# An antibody Fv against a Bacteroidota cupin domain-containing protein

Target: MNIAKEITFNVDKPFVLPIRKTETVHIFALGLLKEQIFAKHKTQIPALLVVLQGSILFRINSEEIRLAALDTYQIPIDTEHDVTGLDEENIFMITKEKA

Starting Fv, numbered sequentially along each chain: VH: QVQLVQSGAEVKKTGSSVKVSCKASGYLFALLSIHWVRQAPGQALEWMGHFRPLKDKAKYNDKFKGRVTLTVDRSMSTAYMELSSLRSEDTAMYYCKTSNALDPYWGQGTMVTVSS VL: DIVMTQSPDSLAVSLGERATINCKSSQSIYNKHGKSIVVTWYQQKPGQPPKLLIYWNSKRASGVPDRFSGSGSGTDFTLTISSLQAEDVAVYYCQNYKFYPWTFGQGTKVEIK

Folding the sequences together gives this model.
Amino acid sequence: MNIAKEITFNVDKPFVLPIRKTETVHIFALGLLKEQIFAKHKTQIPALLVVLQGSILFRINSEEIRLAALDTYQIPIDTEHDVTGLDEENIFMITKEKA
Amino acid sequence: QVQLVQSGAEVKKTGSSVKVSCKASGYLFALLSIHWVRQAPGQALEWMGHFRPLKDKAKYNDKFKGRVTLTVDRSMSTAYMELSSLRSEDTAMYYCKTSNALDPYWGQGTMVTVSS
Amino acid sequence: DIVMTQSPDSLAVSLGERATINCKSSQSIYNKHGKSIVVTWYQQKPGQPPKLLIYWNSKRASGVPDRFSGSGSGTDFTLTISSLQAEDVAVYYCQNYKFYPWTFGQGTKVEIK
């Protein structure tokens, strides 16, 4: 699978590409156009975010963090966050792993 | 360090074509779009288009009516802009650049002079 | 195409004084959700490529001094230099980064009075 080839960017909503799901691991990629928001949420499962293409604005605890391609961020549990696409076409991957 | 090095200045006649190269280093070439922007002497900047290496696709400013062709050679980490059917109004400094959103890197510019 | 019109075309300001540059778009530049205004500001010094100052209307690029600020909404946008420094002598461009094609204003030259 090539993530960039499998992702379709939609003007109406973020595109979610499933990669792997087991009882303990959930991996998916997101495609965001400029200005698109992967909406506010929080999770009980620790997550690692990896930017694959473009750049994103990551908002957490009233902070804005700019992440470019190949930057990573460890998303803490129980903390509201959202992601906004900054470049034309942005791809990031989320890995969730249950303890 | 990210670096974009463009090919040298060109003098062309009306009706001919020019192809400007932009060699990238210091980052993974496929991960950033390459934009082309020109600036005629004493004039505003003008966005010509961009190329997305991972999608192997370009998007163009329709103002150029298909006269612009954007390509890349990923093995050489090099982007190309070809402008055909040159007019005197195409006399400008041509820039390649990375991403518009975060810390964009610019080439040094390539002066293209078009005369009859 | 969205036309970006800057005013004034040139501006002379004394060192340490405020410089204000206006940019007007031919159409409203709103996010459909009302959340983001995608207008960009560049600084260009002679013989150099443009340098990013402000993205998304009001967000300063990395390394840009806090004397630079952007604001505005709808069709009216402003770049402000709160205390002009000698190194701020340049041409400033606004850019529509919302809708294709991404058009630039004609530029505003800032000089020391």
């Amino acid at each position: 699978m090539n993530i960039a080839k499998e992702i379709t960017f939609n003007v109406d909503k973020p595109f979610v590409l499933p990669i792997r799901k087991t009882e303990t691991v959930h991996i998916f990629a997101l495609g965001l156009l400029k200005e698109q928001i992967f909406a506010k949420h929080k999770t009980q499962i620790p997550a690692l975010l990896v930017v694959l293409q473009g750049s994103i604005l990551f908002r957490i605890n009233s902070e804005e963090i700019r992440l470019a391609a190949l930057d990573t961020y460890q998303i803490p549990i129980d903390t509201e966050h959202d992601v906004t696409g900054l470049d034309e076409e942005n791809i990031f991957m989320i890995t969730k792993e249950k303890a | 360090q990210v670096q974009l090095v463009q090919s040298g200045a060109e003098v062309k006649k009306t009706g001919s074509s020019v192809k400007v190269s932009c060699k990238a280093s210091g980052y993974l070439f496929a991960l950033l779009s390459i934009h082309w922007v020109r600036q005629a002497p004493g004039q505003a900047l003008e966005w010509m288009g961009h190329f997305r290496p991972l999608k192997d696709k370009a998007k163009y400013n329709d103002k150029f009516k298909g006269r612009v062709t954007l390509t890349v050679d990923r093995s050489m980490s090099t982007a190309y802009m070809e402008l055909s059917s040159l007019r005197s109004e195409d006399t400008a400094m041509y820039y390649c650049k990375t991403s518009n959103a975060l810390d964009p890197y610019w080439g040094q510019g390539t002066m293209v002079t078009v005369s009859s | 195409d969205i036309v970006m019109t800057q005013s004034p075309d040139s501006l002379a300001v004394s060192l340490g004084e405020r410089a204000t540059i206006n940019c007007k778009s031919s159409q409203s530049i709103y996010n459909k959700h009302g959340k983001s205004i995608v207008v960009t500001w560049y600084q260009q010094k002679p013989g150099q490529p443009p340098k990013l100052l402000i993205y998304w209307n009001s967000k300063r690029a990395s390394g840009v001094p806090d004397r630079f600020s952007g604001s505005g909404s709808g069709t009216d946008f402003t770049l402000t230099i709160s205390s002009l420094q000698a190194e701020d002598v340049a041409v400033y461009y606004c850019q529509n980064y919302k809708f294709y094609p991404w058009t630039f204003g004609q530029g505003t030259k800032v000089e020391i009075k």

All structures and binding effects described here are computed predictions, not measurements.

## CDR-H2 and the target's N-terminus

VH Lys55Ser is strongly disfavored by the calculation. In the starting template, this CDR-H2 lysine hydrogen-bonds to the backbone of target Ala4 and Ile7 and lies against Phe9. The serine variant has no reliable pose, plausibly because so short a side chain cannot reach these residues.

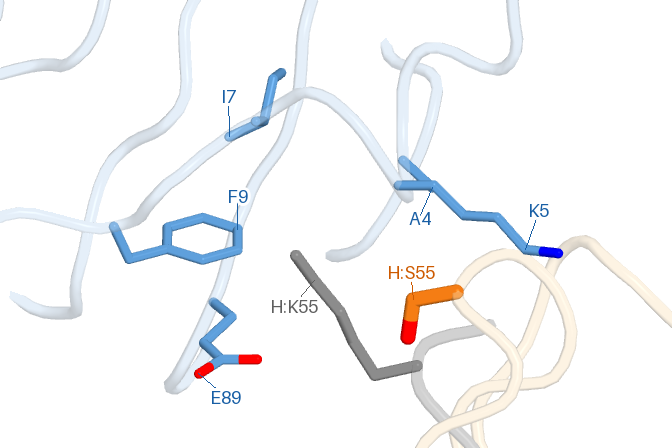
VH Lys55Ser near target Ala4, Ile7 and Phe9, with the old side chain gray, the new one orange and target residues blue. Dashes in these pictures mark polar contacts in a single prediction; the text counts only contacts that most of the models share.

VH Lys55Arg leaves the prediction about level, so the template stands. Arginine keeps the contact with target Phe9 and trades the backbone hydrogen bonds for a salt bridge to Glu89. One long, positive side chain apparently substitutes for another.

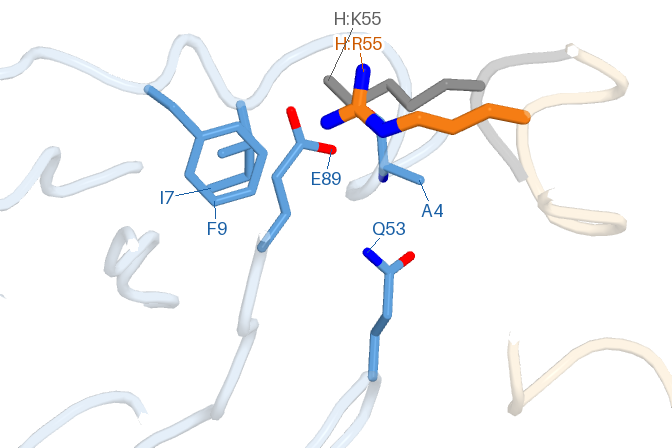
VH Lys55Arg with target Ala4, Ile7, Phe9 and Glu89.

## CDR-L1 and CDR-H3

The next variant combines VH Asn100Ile, VL Gly34Ser and VL Ser36Arg; the calculation favors it, and it becomes the template. In CDR-L1, Ser36 only grazed target Glu35, whereas Arg36 forms a salt bridge with it and hydrogen-bonds to Thr84, despite the like charge of target Arg59 nearby. VL Ser34 makes faint new contacts with target Glu35 and Ile37. VH position 100, in CDR-H3, stays peripheral, brushing target Ser55 and Ala68 instead of Asp87 and Glu88.

The pose also shifts: VH Leu31 gains a backbone hydrogen bond with target Gly54, while VH Lys55 loses its bonds to Ala4 and Ile7. No single edit can be credited from this comparison.

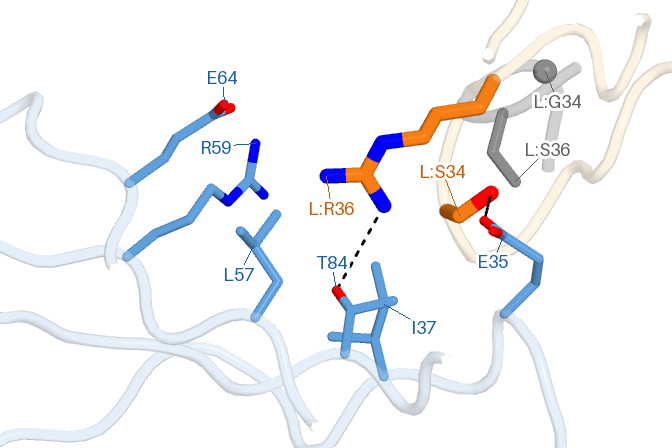
VL Ser36Arg and Gly34Ser with target Glu35, Ile37, Arg59 and Thr84.

The reversion VL Arg36Ser is heavily disfavored. Serine cannot supply the salt bridge to target Glu35 and probably falls short of Thr84, and no dependable pose emerges. This template evidently relies on the arginine, though its two companion edits may also contribute.

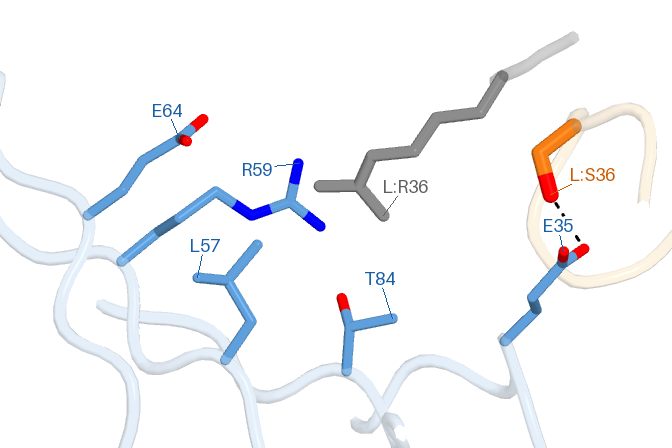
VL Arg36Ser with target Glu35, Arg59 and Thr84.

The calculation strongly disfavors VH Ala101Val. This CDR-H3 alanine rests against target Arg66, with its backbone hydrogen-bonded to Ser55 and Arg66. The valine variant cannot be placed with confidence, suggesting that a branched side chain crowds this close approach.

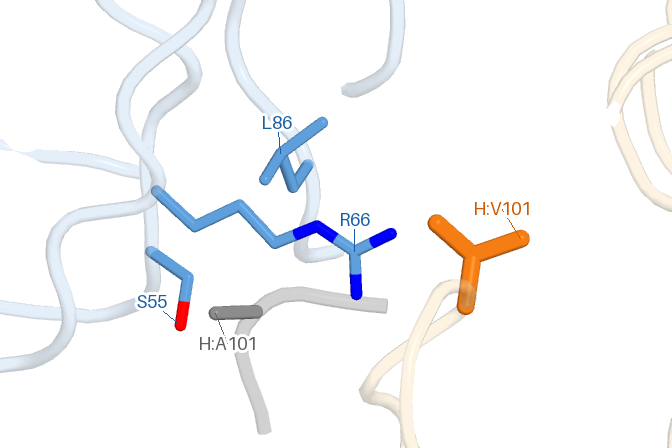
VH Ala101Val laid onto the template's pose, with target Ser55, Arg66 and Leu86.

## Around target Glu88, Arg66 and Lys34

VL Tyr100Leu is neither favored nor disfavored, and is not kept. Leucine preserves this CDR-L3 position's packing against target Glu88 but cannot hydrogen-bond to it. VH contacts with target Asp87 and Glu88 are also lost, while VH Lys55 recovers its bonds to Ala4 and Ile7, so the changes may offset each other.

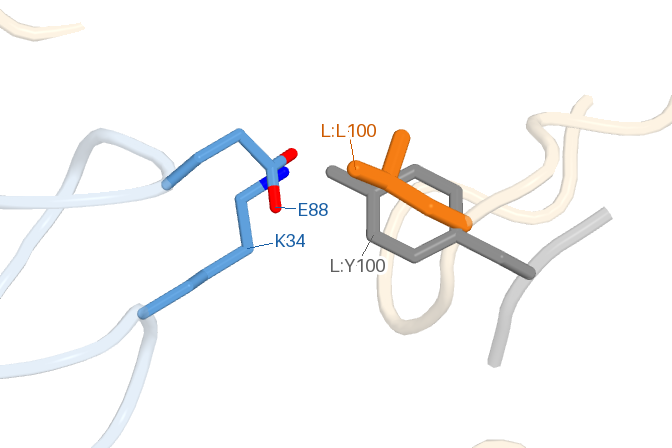
VL Tyr100Leu with target Lys34 and Glu88.

VL Tyr55Gly is sharply disfavored. Although it belongs to the framework, the tyrosine hydrogen-bonds to target Arg66, and without it the pose is uncertain. Losing the ring could also loosen the Fv's own packing.

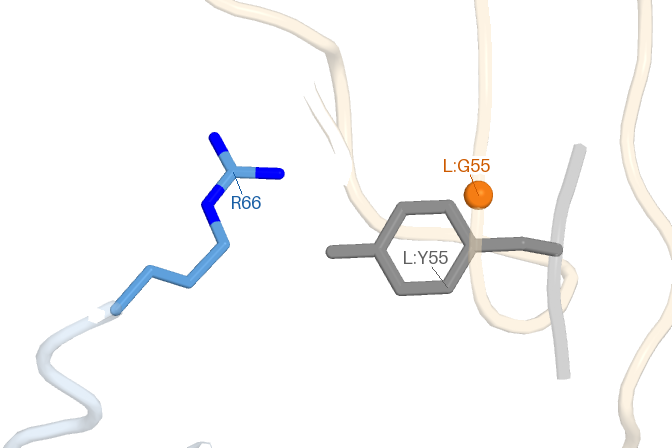
VL Tyr55Gly with target Arg66.

The calculation disfavors VL Tyr97Phe. This CDR-L3 tyrosine packs against target Lys34 and hydrogen-bonds to it through its backbone. Phenylalanine makes only glancing contact, and VH Leu32 loses its contact with target Asp87. Since the missing bond involves the backbone, the hydroxyl may act indirectly by positioning the loop.

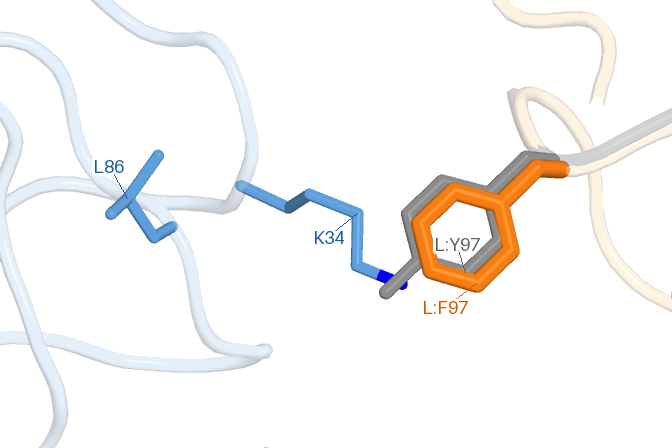
VL Tyr97Phe with target Lys34 and Leu86.

Together, VH Arg52His, VH Ala101His and VL Tyr100Ser are strongly disfavored. The original residues provide, respectively, a salt bridge to target Glu89, backbone bonds to Ser55 and Arg66, and a hydrogen bond to Glu88. No trustworthy pose remains. Crowding at VH 101 would fit the valine result, but the three effects cannot be separated.

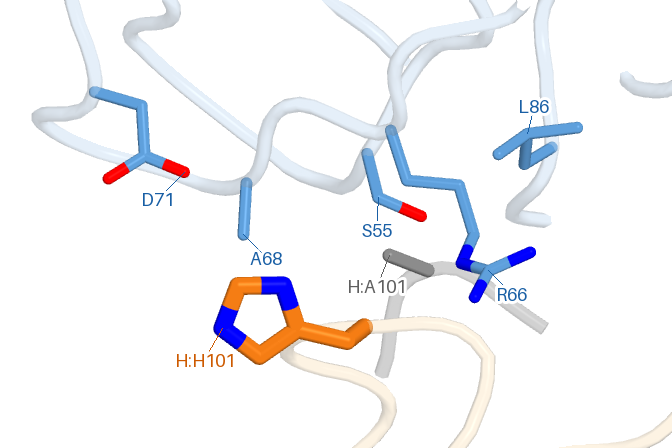
VH Ala101His with target Ser55, Arg66 and Leu86.

VL Tyr97Ser is disfavored by a wide margin. It removes the ring that lies against target Lys34 and leaves no convincing pose. As serine fares worse than phenylalanine, both the ring and its hydroxyl appear to matter.

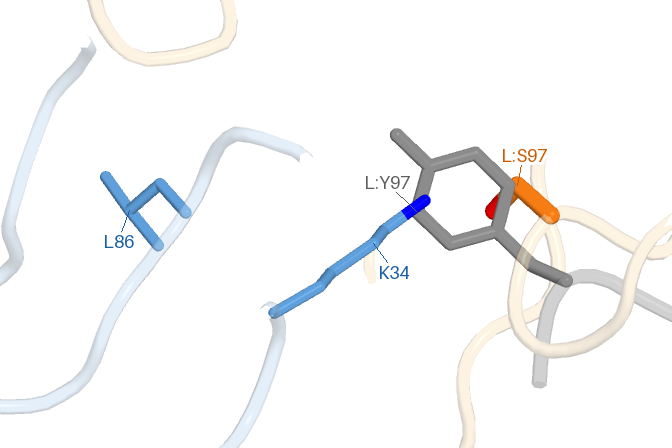
VL Tyr97Ser with target Lys34 and Leu86.

## CDR-H2 beside target Glu88 and Glu89

VH Lys55Tyr is disfavored by the calculation. In the current template, the lysine forms a salt bridge with target Glu89. Tyrosine instead packs against Ala4 and Gln53 and hydrogen-bonds to Gln53, which seemingly does not make up for the lost charge.

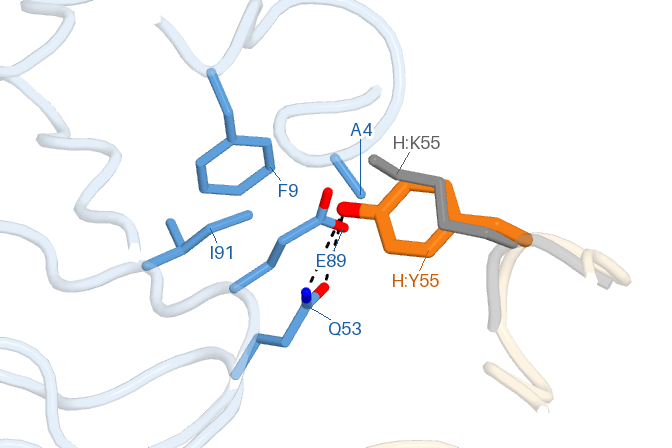
VH Lys55Tyr with target Ala4, Gln53 and Glu89.

VH Lys55Arg, applied to this template, is favored and carried forward. Arginine retains the salt bridge to target Glu89 and adds packing against Phe9, a plausible source of the gain. The same edit was neutral in the starting design, where lysine already touched Phe9, so its value appears to depend on the pose.

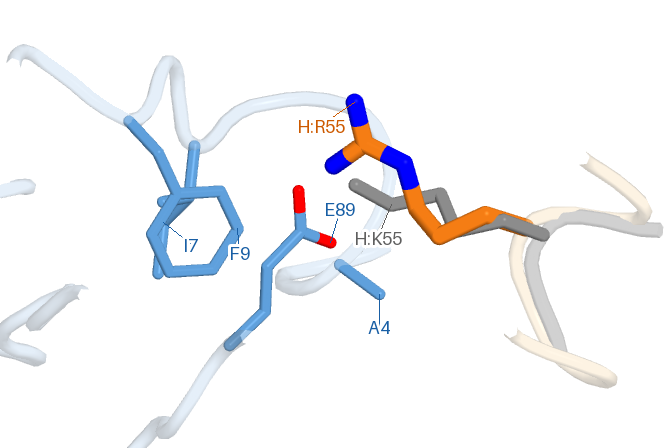
VH Lys55Arg with target Ala4, Ile7, Phe9 and Glu89.

The calculation favors VH His50Thr, which joins the template. Both residues pack against target Glu88, so the local contact does not explain the gain. The smaller threonine may let the heavy chain settle differently: VH Leu54 now meets target Ala4 and Phe9, and the VH Leu31 backbone bonds to Gln53. In exchange, VH His35 loses its hydrogen bond to target Glu88, VH Arg52 its salt bridge to Glu89, and VH Arg55 its packing on Phe9.

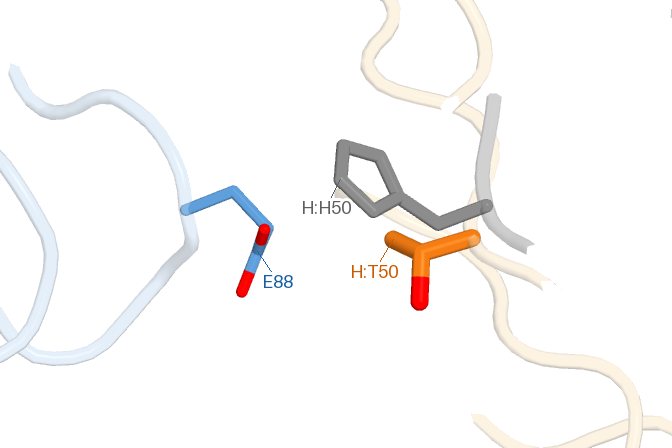
VH His50Thr with target Glu88.

VH Arg55Gly is heavily disfavored. In the updated template, arginine hydrogen-bonds to the backbone of target Ala4 and Ile7, while glycine makes no lasting contact. VH Leu54 also lets go of Ala4. Salt bridges regained by VH Arg52 and VL Arg36 do not compensate, again suggesting that position 55 needs reach and charge.

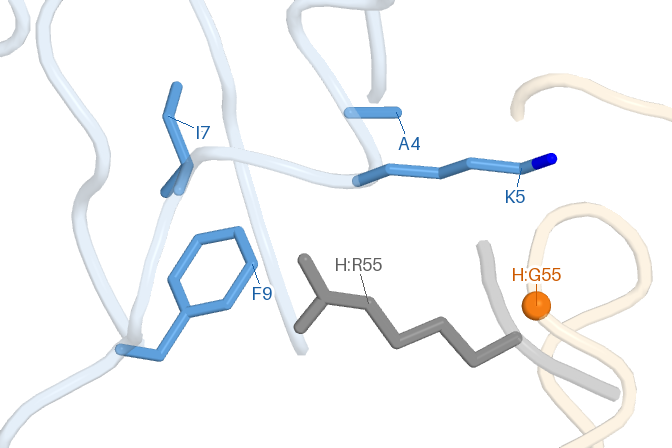
VH Arg55Gly with target Ala4, Ile7 and Phe9.

## CDR-L1, CDR-H1 and neighboring loops

VL Asn31Lys makes no appreciable difference to the calculation and is not retained. The CDR-L1 asparagine skims target Glu35, and lysine merely skims Val11. The added charge finds no acidic partner at this edge of the interface.

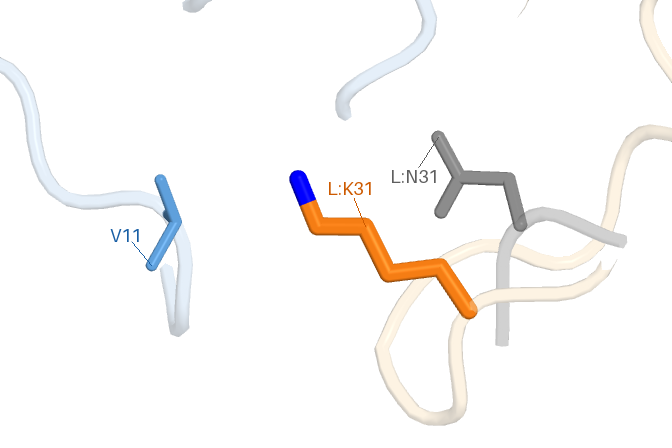
VL Asn31Lys near target Val11, with the template laid onto the variant's pose.

VH Ser33Leu is strongly disfavored. This CDR-H1 serine hydrogen-bonds to target Asp87 through both backbone and side chain, and packs against Glu88. Leucine makes only marginal contact with that acidic loop, and VH Leu31 loses its backbone bonds to target Gln53 and Gly54. A bulky nonpolar group probably displaces CDR-H1 from a site suited to a small hydroxyl.

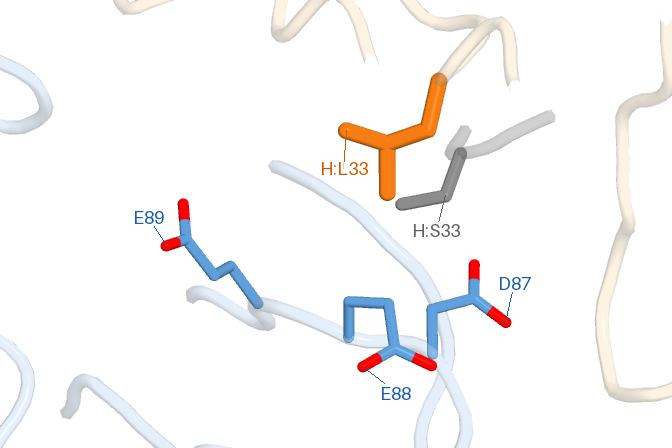
VH Ser33Leu with target Asp87, Glu88 and Glu89.

The calculation disfavors the combination of VL Asn31Lys, Lys59Tyr and Trp102Ser. Lys31 now bonds to the backbone of target Lys34, but Tyr59 in CDR-L2 gives up a salt bridge to target Glu64. In CDR-L3, Ser102 loses the tryptophan's packing against target Lys34 and Glu88. Because Asn31Lys alone was neutral, the other two edits are the likelier causes, in unknown proportion.

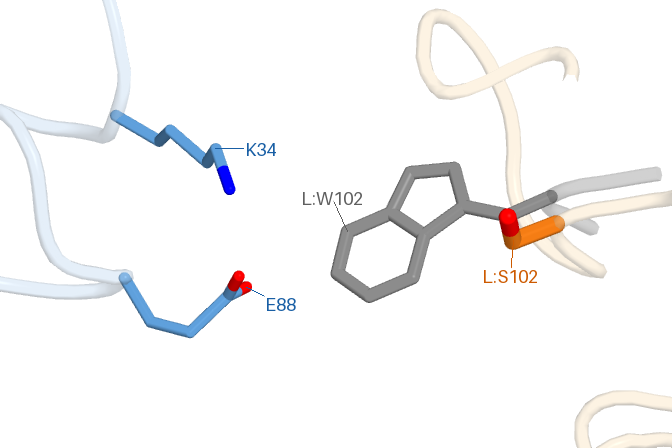
VL Trp102Ser with target Lys34 and Glu88.

A variant carrying VH Arg52Ile, VL Asn31Gln and VL Tyr100Trp is disfavored. Arg52 packed against target Glu88 and Glu89, whereas isoleucine meets only Glu89. Gln31 packs against target Glu35, and Trp100 replaces a hydrogen bond to Glu88 with packing. Reduced polarity opposite the acidic loop could explain the result, but none of these edits is tested alone.

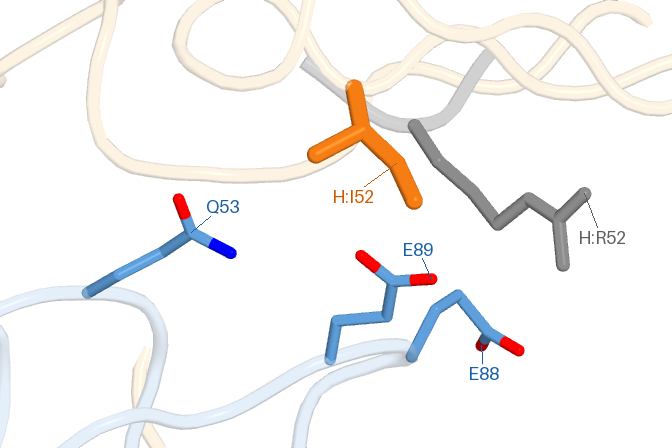
VH Arg52Ile with target Gln53, Glu88 and Glu89.

## The resulting complex

The best design carries VH His50Thr, Lys55Arg and Asn100Ile, with VL Gly34Ser and Ser36Arg. The calculation strongly favors it over the start and models its interface with confidence.

Final Fv: VH: QVQLVQSGAEVKKTGSSVKVSCKASGYLFALLSIHWVRQAPGQALEWMGTFRPLRDKAKYNDKFKGRVTLTVDRSMSTAYMELSSLRSEDTAMYYCKTSIALDPYWGQGTMVTVSS VL: DIVMTQSPDSLAVSLGERATINCKSSQSIYNKHSKRIVVTWYQQKPGQPPKLLIYWNSKRASGVPDRFSGSGSGTDFTLTISSLQAEDVAVYYCQNYKFYPWTFGQGTKVEIK

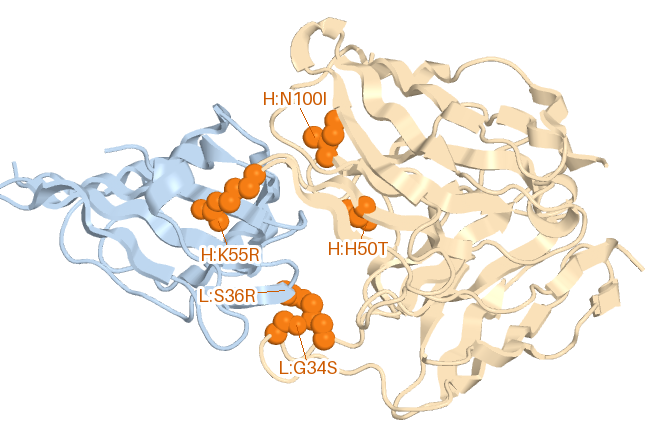
The final complex, with the target pale blue, the Fv pale orange and side chains that differ from the start as orange spheres.

## What the target wants

The predictions favor long, positive side chains on both flanks of the site. Arginine at VH 55 can reach either the target's N-terminal backbone or Glu89, while serine, glycine and tyrosine are disfavored there. Arginine at VL 36 bonds to target Thr84 and, in some poses, pairs with Glu35.

Between them, the predictions favor compact residues: serine at VH 33 against target Asp87, threonine at VH 50 against Glu88, and alanine at VH 101 beside Ser55 and Arg66. Added bulk at VH 33 or 101 is best avoided.

The tyrosines at VL 55 and 97, facing target Arg66 and Lys34, are predicted to be worth preserving. VH Arg52, VL Lys59 and VL Trp102 are sensible to keep, though they were changed only in combinations. VL 31 and VL 100 look more permissive, accepting lysine and leucine respectively with little change in predicted binding.